Designing a minibinder for a glycosyltransferase 2-like protein

The target is a glycosyltransferase 2-like domain-containing protein.

Target sequence: MAQNGTQTDHRVTCIIPAYNEGPRIAAVLRVATAHALIDRVLVVDDGSSDTTAEIAAEFDRVEVIRLPENGGKTRAVATGLSRSNSPFVLLLDSDLTGLVNGDLAALILPVLDGRADIAISLRGNTPGIWKVLGLDYISGERMLRRDLIAAQLGELAELPPFGLEVWMNRICVALGARIAIVPWRRVASTSKNRKFGVIGGLKADMRMMGDLFRCIPPLQLLRQIIGMLQLRVQIAPTGRRRRRPGRRIFERN

Starting binder: EDDDDDDDDDDYRDEDDLDDEEAEERFDELLEELLEIIDELEAELEQVRAEENDDDDEDHEEVILELNLKAAFLLFRAAKELAEFQKDRERDN

This is the structural model for those sequences.
């Protein structure tokens, strides 16, 4: 008899929004469906016109939700959240390359083990400003407890474009959530076609920031970023963890 | 146990090589300073909104835009300073 209640319910639902990612989604699904820590994989096909939904449906453990037309990533993720009730949620973009089993474990375990309330990826091709800050404010790869956002799920239907990440980040700061930043040095998103080169990379970062400022005033964005940096928890190897920052820095004289 | 090598400053192994605990403390202090500046900017913005007059909406929006541009510049400046702390703490591999 399995009363899946609270203490033993570690079910993880992976939600993957997709729009015209037929060439790329299989690579993500192979890793997600093979991962022992993921119980369900929901692909929310946001009105694709290519073979995205058909390719996703070929995977045994994948459930595909086909939306009638493109409504954007926030609505696709909101749909996946409304169709699942697992206590843990893993969000993954559908265009990742280089993703392996260890990357997913590194993102899932800090939250599943109760060491963090949310884990956020920092990919190898993350825009430079986020790499410098040590935090990808708009990362699409996040593992979190569902109850972190459950009380405010009704707001999702009213969010503007880009609103999902801003919304989650605001909740994290307001609740004092413990945030784990997980380096994914070999993982990249192919929809970000940035050419190497100082000027090209800088221009792309400035354009992304301009788009972000249309979603959130710069002052609020800066406050959220600072708040999230203050909420980071260490998941470093033992050597760094044992250094116990804080009072010891003033040190014993 | 023998530290007759009291070389207090083998010269600078350099600022790049700050103690991890000290670097984290200075990082936290930088974040607190940034929050204070943000608080001051938000208070100024709030004051501008509270002084709204019916016929001065253009000046009101111009001040709000100017404050938001200052916040954007502060964000980029903060990223630069945080990068210097990251370099000090980082082990590259």
């Amino acid at each position: 008899m399995a009363q899946n209640g609270t203490q033993t319910d570690h079910r993880v639902t992976c939600i993957i929004p997709a729009y015209n990612e037929g060439p790329r989604i299989a690579a993500v699904l192979r890793v997600a469906t093979a991962h022992a820590l993921i119980d369900r994989v929901l692909v929310v096909d946001d009105g694709s016109s290519d073979t995205t939904a058909e390719i996703a449906a070929e995977f045994d453990r994948v459930e595909v939700i086909r939306l009638p037309e493109n409504g954007g990533k926030t609505r696709a993720v909101a749909t996946g959240l409304s169709r699942s009730n697992s206590p843990f949620v893993l969000l993954l973009d559908s265009d990742l390359t280089g993703l392996v089993n260890g990357d997913l474990a590194a993102l899932i375990l800090p939250v599943l083990d109760g060491r963090a309330d949310i884990a956020i990826s920092l990919r190898g091709n993350t825009p430079g400003i986020w790499k410098v800050l040590g935090l990808d404010y708009i990362s699409g790869e996040r593992m979190l407890r569902r109850d972190l956002i459950a009380a405010q799920l009704g707001e999702l239907a009213e969010l503007p474009p880009f609103g999902l990440e801003v919304w989650m980040n605001r909740i994290c700061v307001a609740l004092g959530a413990r945030i784990a930043i997980v380096p994914w040095r070999r993982v990249a998103s192919t929809s970000k076609n940035r050419k190497f080169g100082v000027i090209g990379g800088l221009k792309a970062d400035m354009r992304m920031m301009g788009d972000l400022f249309r979603c959130i005033p710069p002052l609020q964005l800066l406050r959220q970023i600072i708040g999230m940096l203050q909420l980071r928890v260490q998941i470093a190897p033992t050597g760094r963890r044992r250094r116990r920052p804080g009072r010891r820095i003033f040190e014993r004289n | 146990e023998d530290d007759d090598d009291d070389d207090d400053d083998d010269d600078y192994r350099d600022e790049d090589d700050l103690d991890d605990e000290e670097a984290e403390e200075r990082f936290d202090e930088l974040l607190e300073e940034l929050l204070e500046i943000i608080d001051e900017l938000e208070a100024e913005l709030e004051q501008v909104r509270a002084e709204e007059n019916d016929d001065d909406d253009e000046d009101h929006e111009e001040v709000i835009l100017e404050l938001n541009l200052k916040a954007a510049f502060l964000l980029f400046r903060a990223a630069k300073e945080l990068a210097e702390f990251q370099k000090d703490r980082e082990r590259d591999n």

Every structure and binding outcome here comes from prediction, not measurement.

Problem. Our budget covers only candidates predicted to bind better. In the binder's third helix, A72 grazes target F213, A83 grazes target V132, and R91 has no steady partner. Does A72->V with A83->G and R91->A qualify?

Solution. It qualifies; predicted binding goes up, and this becomes the running best. V72 packs against target F213 and P218, while G83 and A91 add no contacts. The pose shifts, letting binder Q86 hydrogen-bond to the backbone of target L133. Valine plausibly fills a hydrophobic gap, though its effect is not isolated.

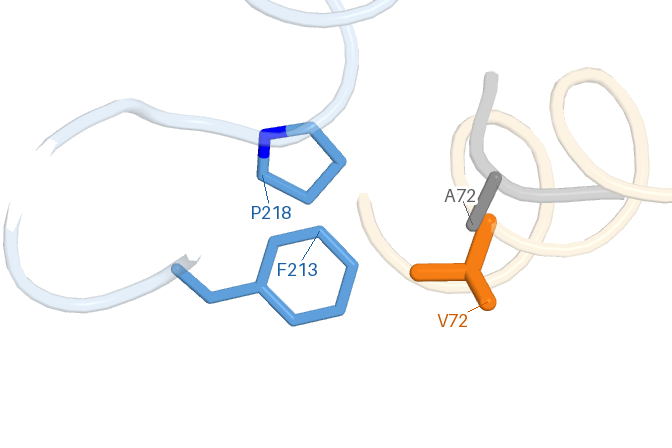
A72->V beside target F213 and P218, with the old side chain gray, the new one orange and target residues blue. These views use one predicted model apiece and draw its polar contacts as dashes; the text counts only contacts that most of the models share.

Problem. Binder A71 rests on target P218 and L219, and Q86 makes that backbone hydrogen bond. After A71->S and Q86->N, is the binder predicted to attach better?

Solution. No, far less well, and the model cannot place it reliably. Serine brings a hydroxyl to a nonpolar spot, and asparagine shortens the reach; either could contribute.

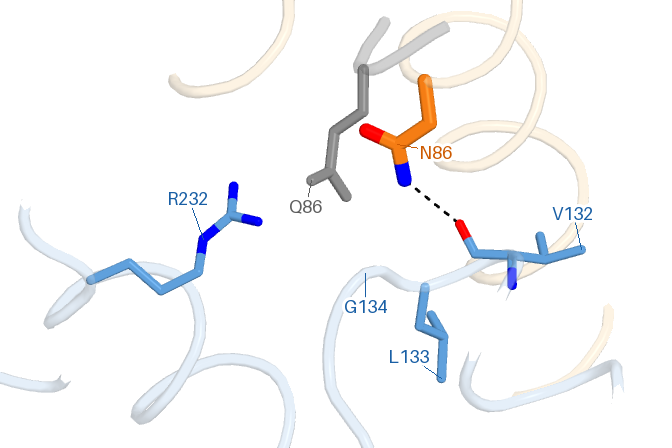
Q86->N near target V132, L133, G134 and R232.

Problem. In the third helix, L75 sits against target I129, F213 and L222, while L82 brushes target V132, L133, I226 and L229. Should L75->V with L82->M go into the affinity-maturation round?

Solution. No; it seems to undermine predicted binding. In a shifted pose, M82 packs on target L133 and L229, but V75 keeps only L222. Valine is probably too short to span the patch.

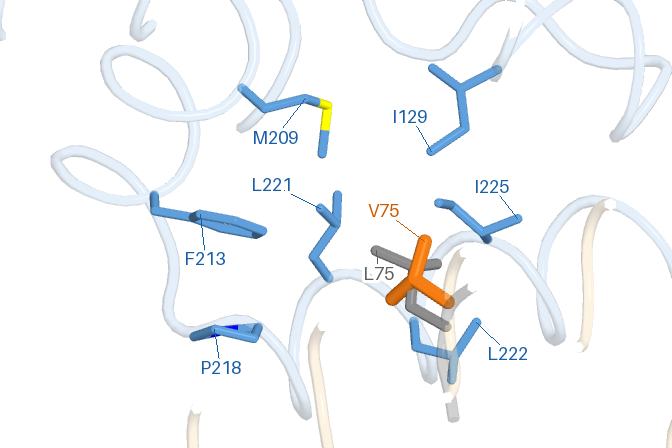
L75->V among target I129, M209, F213, P218, L221, L222 and I225.

Problem. Binder Y12, in the first helix, has no steady contact; L41, in the second, leans on target L219; K80, in the third, skims target V132. Do Y12->W, L41->F and K80->A together earn a place in the budget?

Solution. They don't; predicted binding drops steeply, with no dependable pose. Phenylalanine may crowd target L219, but the three changes cannot be separated.

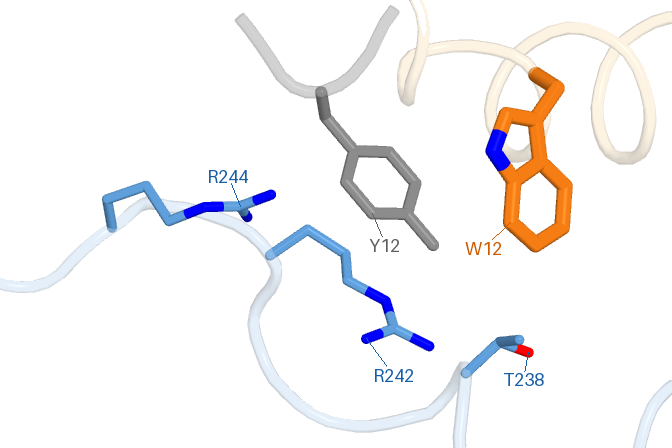
Y12->W overlaid on the earlier design's pose, near target T238, R242 and R244.

Problem. Binder L34 packs on target I226, L75 spans its hydrophobic patch, and L82 lightly touches target L133 and its neighbours. Do L34->F, L75->F and L82->Q make the modelled binder attach better?

Solution. No, it attaches much less well, and its placement is uncertain. The rings may be too bulky for these leucine sites, and glutamine puts a polar group among nonpolar ones.

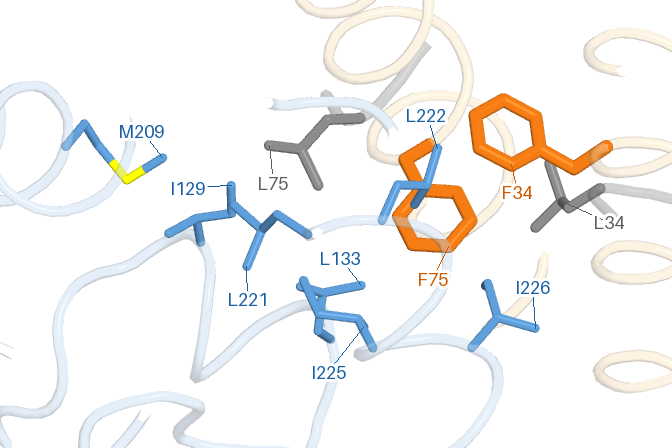
L75->F and L34->F overlaid on the earlier pose, with target I129, L133, M209, L221, L222, I225 and I226.

Problem. Binder Y12 has no regular partner, and L31, in the second helix, contacts target I226, L229 and Q230. Should Y12->E with L31->M go into affinity maturation?

Solution. Optional; predicted binding seems unaffected, so the running best stands. M31 keeps the same partners, and E12 finds none. The pose moves, breaking the hydrogen bonds from binder E32 to target Q230 and binder Q86 to target L133, which suggests neither is essential.

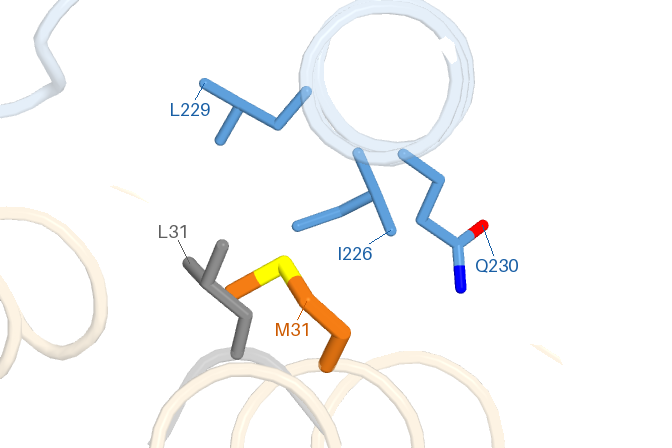
L31->M beside target I226, L229 and Q230.

Problem. In the second helix, D39 and E42 form salt bridges with target R223, and E42 also lies against target L219. Does D39->E with E42->R qualify for the budget?

Solution. It doesn't; predicted binding falls sharply, and no convincing pose emerges. E39 keeps its charge, but R42 would face another arginine, so repulsion is a likely cause.

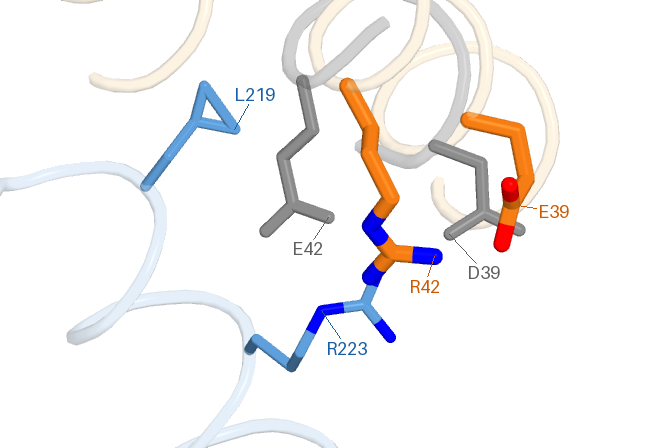
E42->R and D39->E overlaid on the earlier pose, with target L219 and R223.

Problem. Binder E24, in the second helix, just reaches target Q234, and L82 brushes target V132, L133, I226 and L229. After E24->L and L82->F, is attachment predicted to improve?

Solution. No, it is far weaker, with no trustworthy pose. Methionine, glutamine and phenylalanine at 82 have now all appeared in poorer candidates. Leucine's shape may suit the site, though each came with other changes.

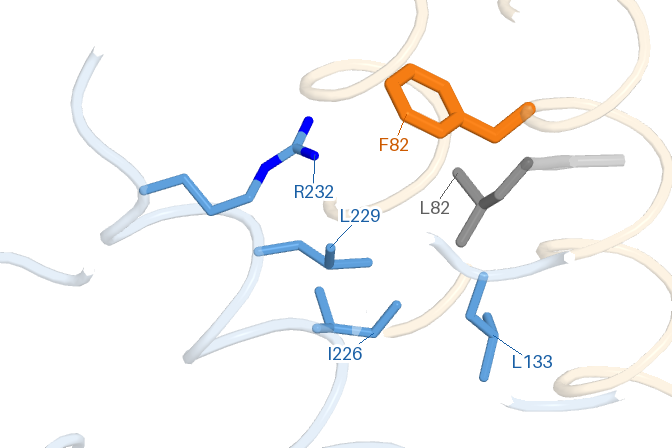
L82->F overlaid on the earlier pose, with target L133, I226, L229 and R232.

Problem. Binder D10, in the first helix, makes no lasting contact, and R89, in the third, lies near the similarly charged target R232. Do D10->T and R89->I belong in the maturation round?

Solution. No; they seem to undermine predicted binding badly. The pose shifts, and neither new residue holds on to the target. Removing a repulsion ought to help, so the contacts do not explain this result.

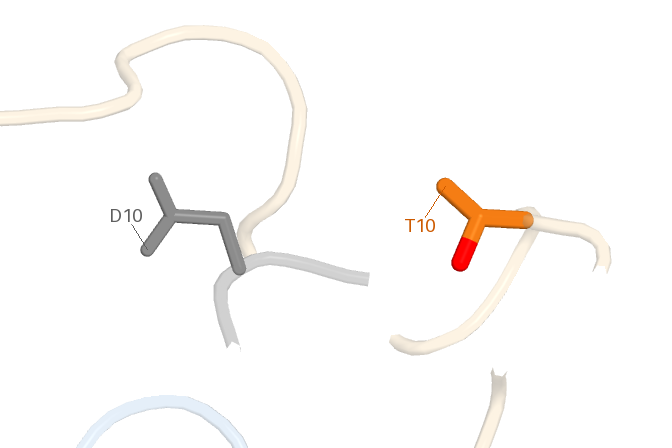
D10->T, with the old binder laid onto the new pose and no target residue close enough to draw.

Problem. In the second helix, E32 hydrogen-bonds to target Q230 and L35 packs on target I226; in the third, A78 grazes target L133 and L222. Do we spend on E32->R, L35->F and A78->W?

Solution. We don't; predicted binding goes far down, and the binder has no reliable placement. Large rings, especially tryptophan replacing alanine, may hold the helices away from the target.

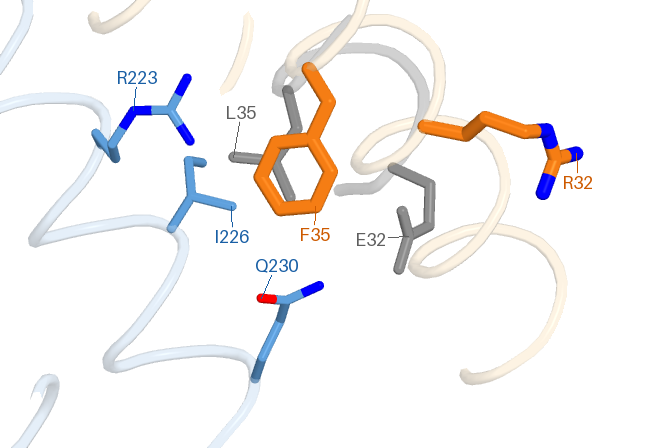
L35->F and E32->R overlaid on the earlier pose, with target R223, I226 and Q230.

Problem. Along the second helix, L34 touches target I226, E42 contacts target L219 and pairs with R223, and L45 skims L219. With L34->I, E42->M and L45->K, does the modelled binder attach better?

Solution. No, much less well, and the pose is unresolved. Removing an acid and adding a lysine probably suits the region around target R223 poorly; isoleucine's different branching may also matter.

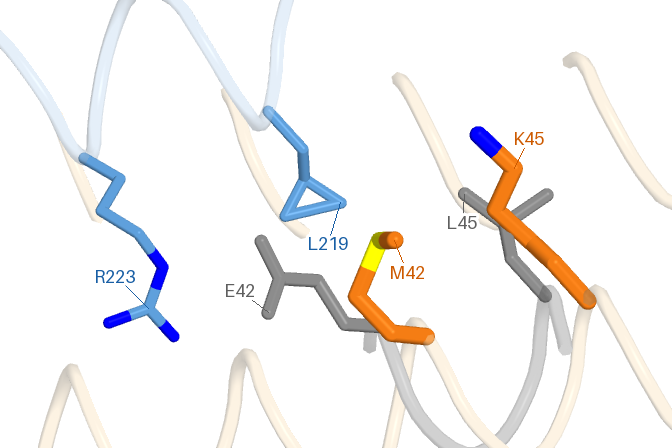
E42->M and L45->K overlaid on the earlier pose, with target L219 and R223.

Problem. Binder F27, in the second helix, packs against target L229 and R232; E42 engages target L219 and R223; D10 has no steady partner. Should D10->E, F27->M and E42->D go into maturation?

Solution. No; they seem to weaken predicted binding. D42 keeps its packing and salt bridge, but M27 leaves target L229 and only grazes R232. The shifted pose also costs binder Q86 its hydrogen bond. Losing the ring's packing is a plausible cause.

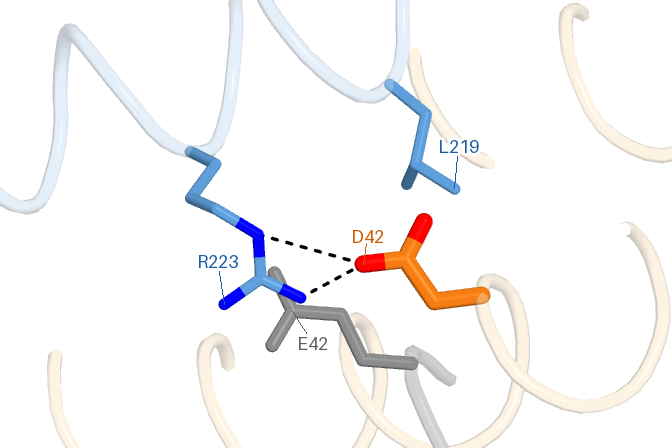
E42->D beside target L219 and R223.

Problem. Again binder F27 lies on target L229 and R232, and E42 on target L219 and R223. Does F27->Q with E42->M qualify for the budget?

Solution. It doesn't; predicted binding goes down. Q27 hydrogen-bonds to target R232 but leaves L229, and M42 keeps L219 without the salt bridge. As the pose moves, binder I38 gains target I226, binder F76 loses target I129, and the hydrogen bonds of binder E32 and Q86 break. The new contacts apparently cannot replace the lost packing and charge pairing.

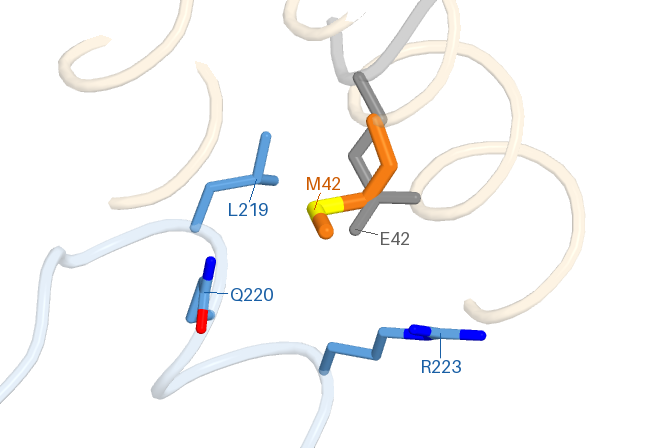
E42->M beside target L219, Q220 and R223.

Problem. Binder L31 contacts target I226, L229 and Q230, while K80 skims target V132. After L31->V and K80->Y, is the binder predicted to attach better?

Solution. Yes, far better, and this becomes the running best. V31 keeps only target I226, and Y80 packs on target V132. In the new pose, binder L75, A78 and L82 gain packing on target L221, L222 and L229 respectively. Binder A71 leaves target P218, and the E32 and Q86 hydrogen bonds to target Q230 and L133 go. The smaller valine and the new ring may together let the third helix settle more snugly; neither is tested alone.

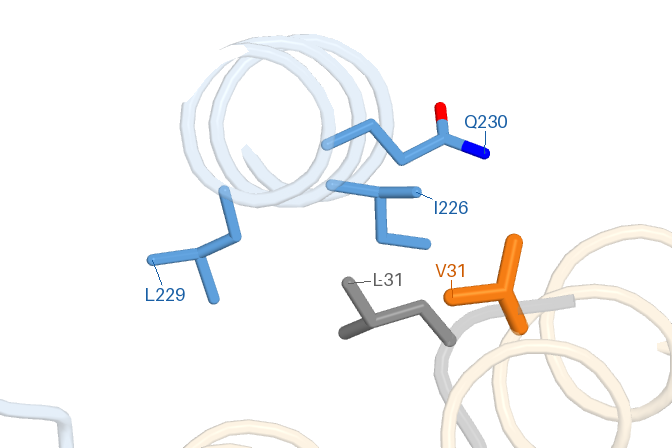
L31->V beside target I226, L229 and Q230.

Problem. At the binder's C-terminus, D92 and N93 have no steady target contacts. Should D92->L with N93->Q go into maturation?

Solution. Optional; predicted binding seems unchanged, and the running best stays. L92 finds no partner, Q93 brushes target Q234, and a pose shift brings binder F76 onto target M209. This end probably contributes little.

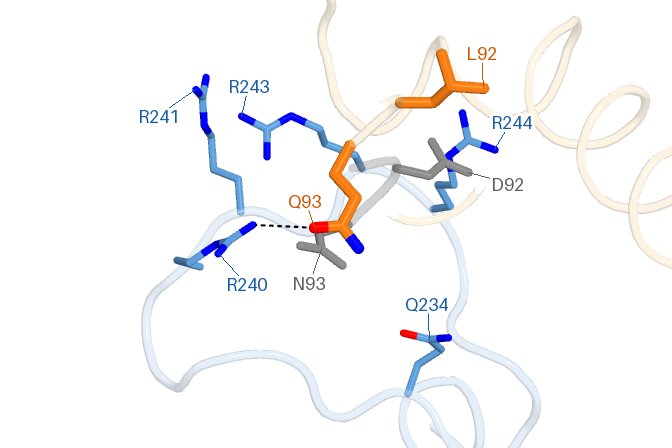
N93->Q and D92->L near target Q234, R240, R241, R243 and R244.

The best design overall carries A72->V, A83->G, R91->A, L31->V and K80->Y. It is predicted to bind far better than the start, with a confidently modelled interface.

Final binder: EDDDDDDDDDDYRDEDDLDDEEAEERFDELVEELLEIIDELEAELEQVRAEENDDDDEDHEEVILELNLKAVFLLFRAAYELGEFQKDREADN

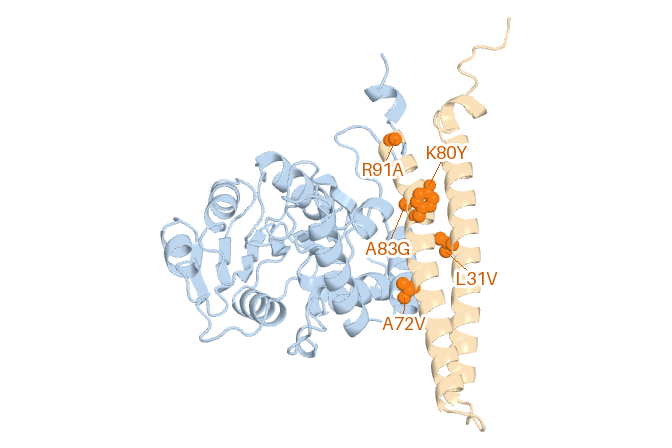
The final complex, with the target pale blue, the binder pale orange and side chains that differ from the start as orange spheres.

The predictions favor two helices laid over the target's hydrophobic surface. In the binder's second helix, F27 covers target L229, while aliphatic V31, L34, L35, I38 and L41 follow target I226, L222 and L219. Acids at binder 39 and 42 pair with target R223.

In the third helix, the favored arrangement has small alanines at 71, 78 and 79, valine at 72 against target F213 and P218, leucines at 74 and 75 on target L222, and leucine at 82 between target L133 and L229. Aromatic F76 and Y80 cover target I129 and V132. At the edges, binder D16, Q86 and E90 make polar contacts with target R243, R232 and R185 respectively.

Although every change is tested in combination, the predictions argue against rings at binder 34, 35, 41, 75, 78 and 82, shortening L75, replacing F27, polar groups at 71 or 82, and removing or reversing the negative charge facing target R223.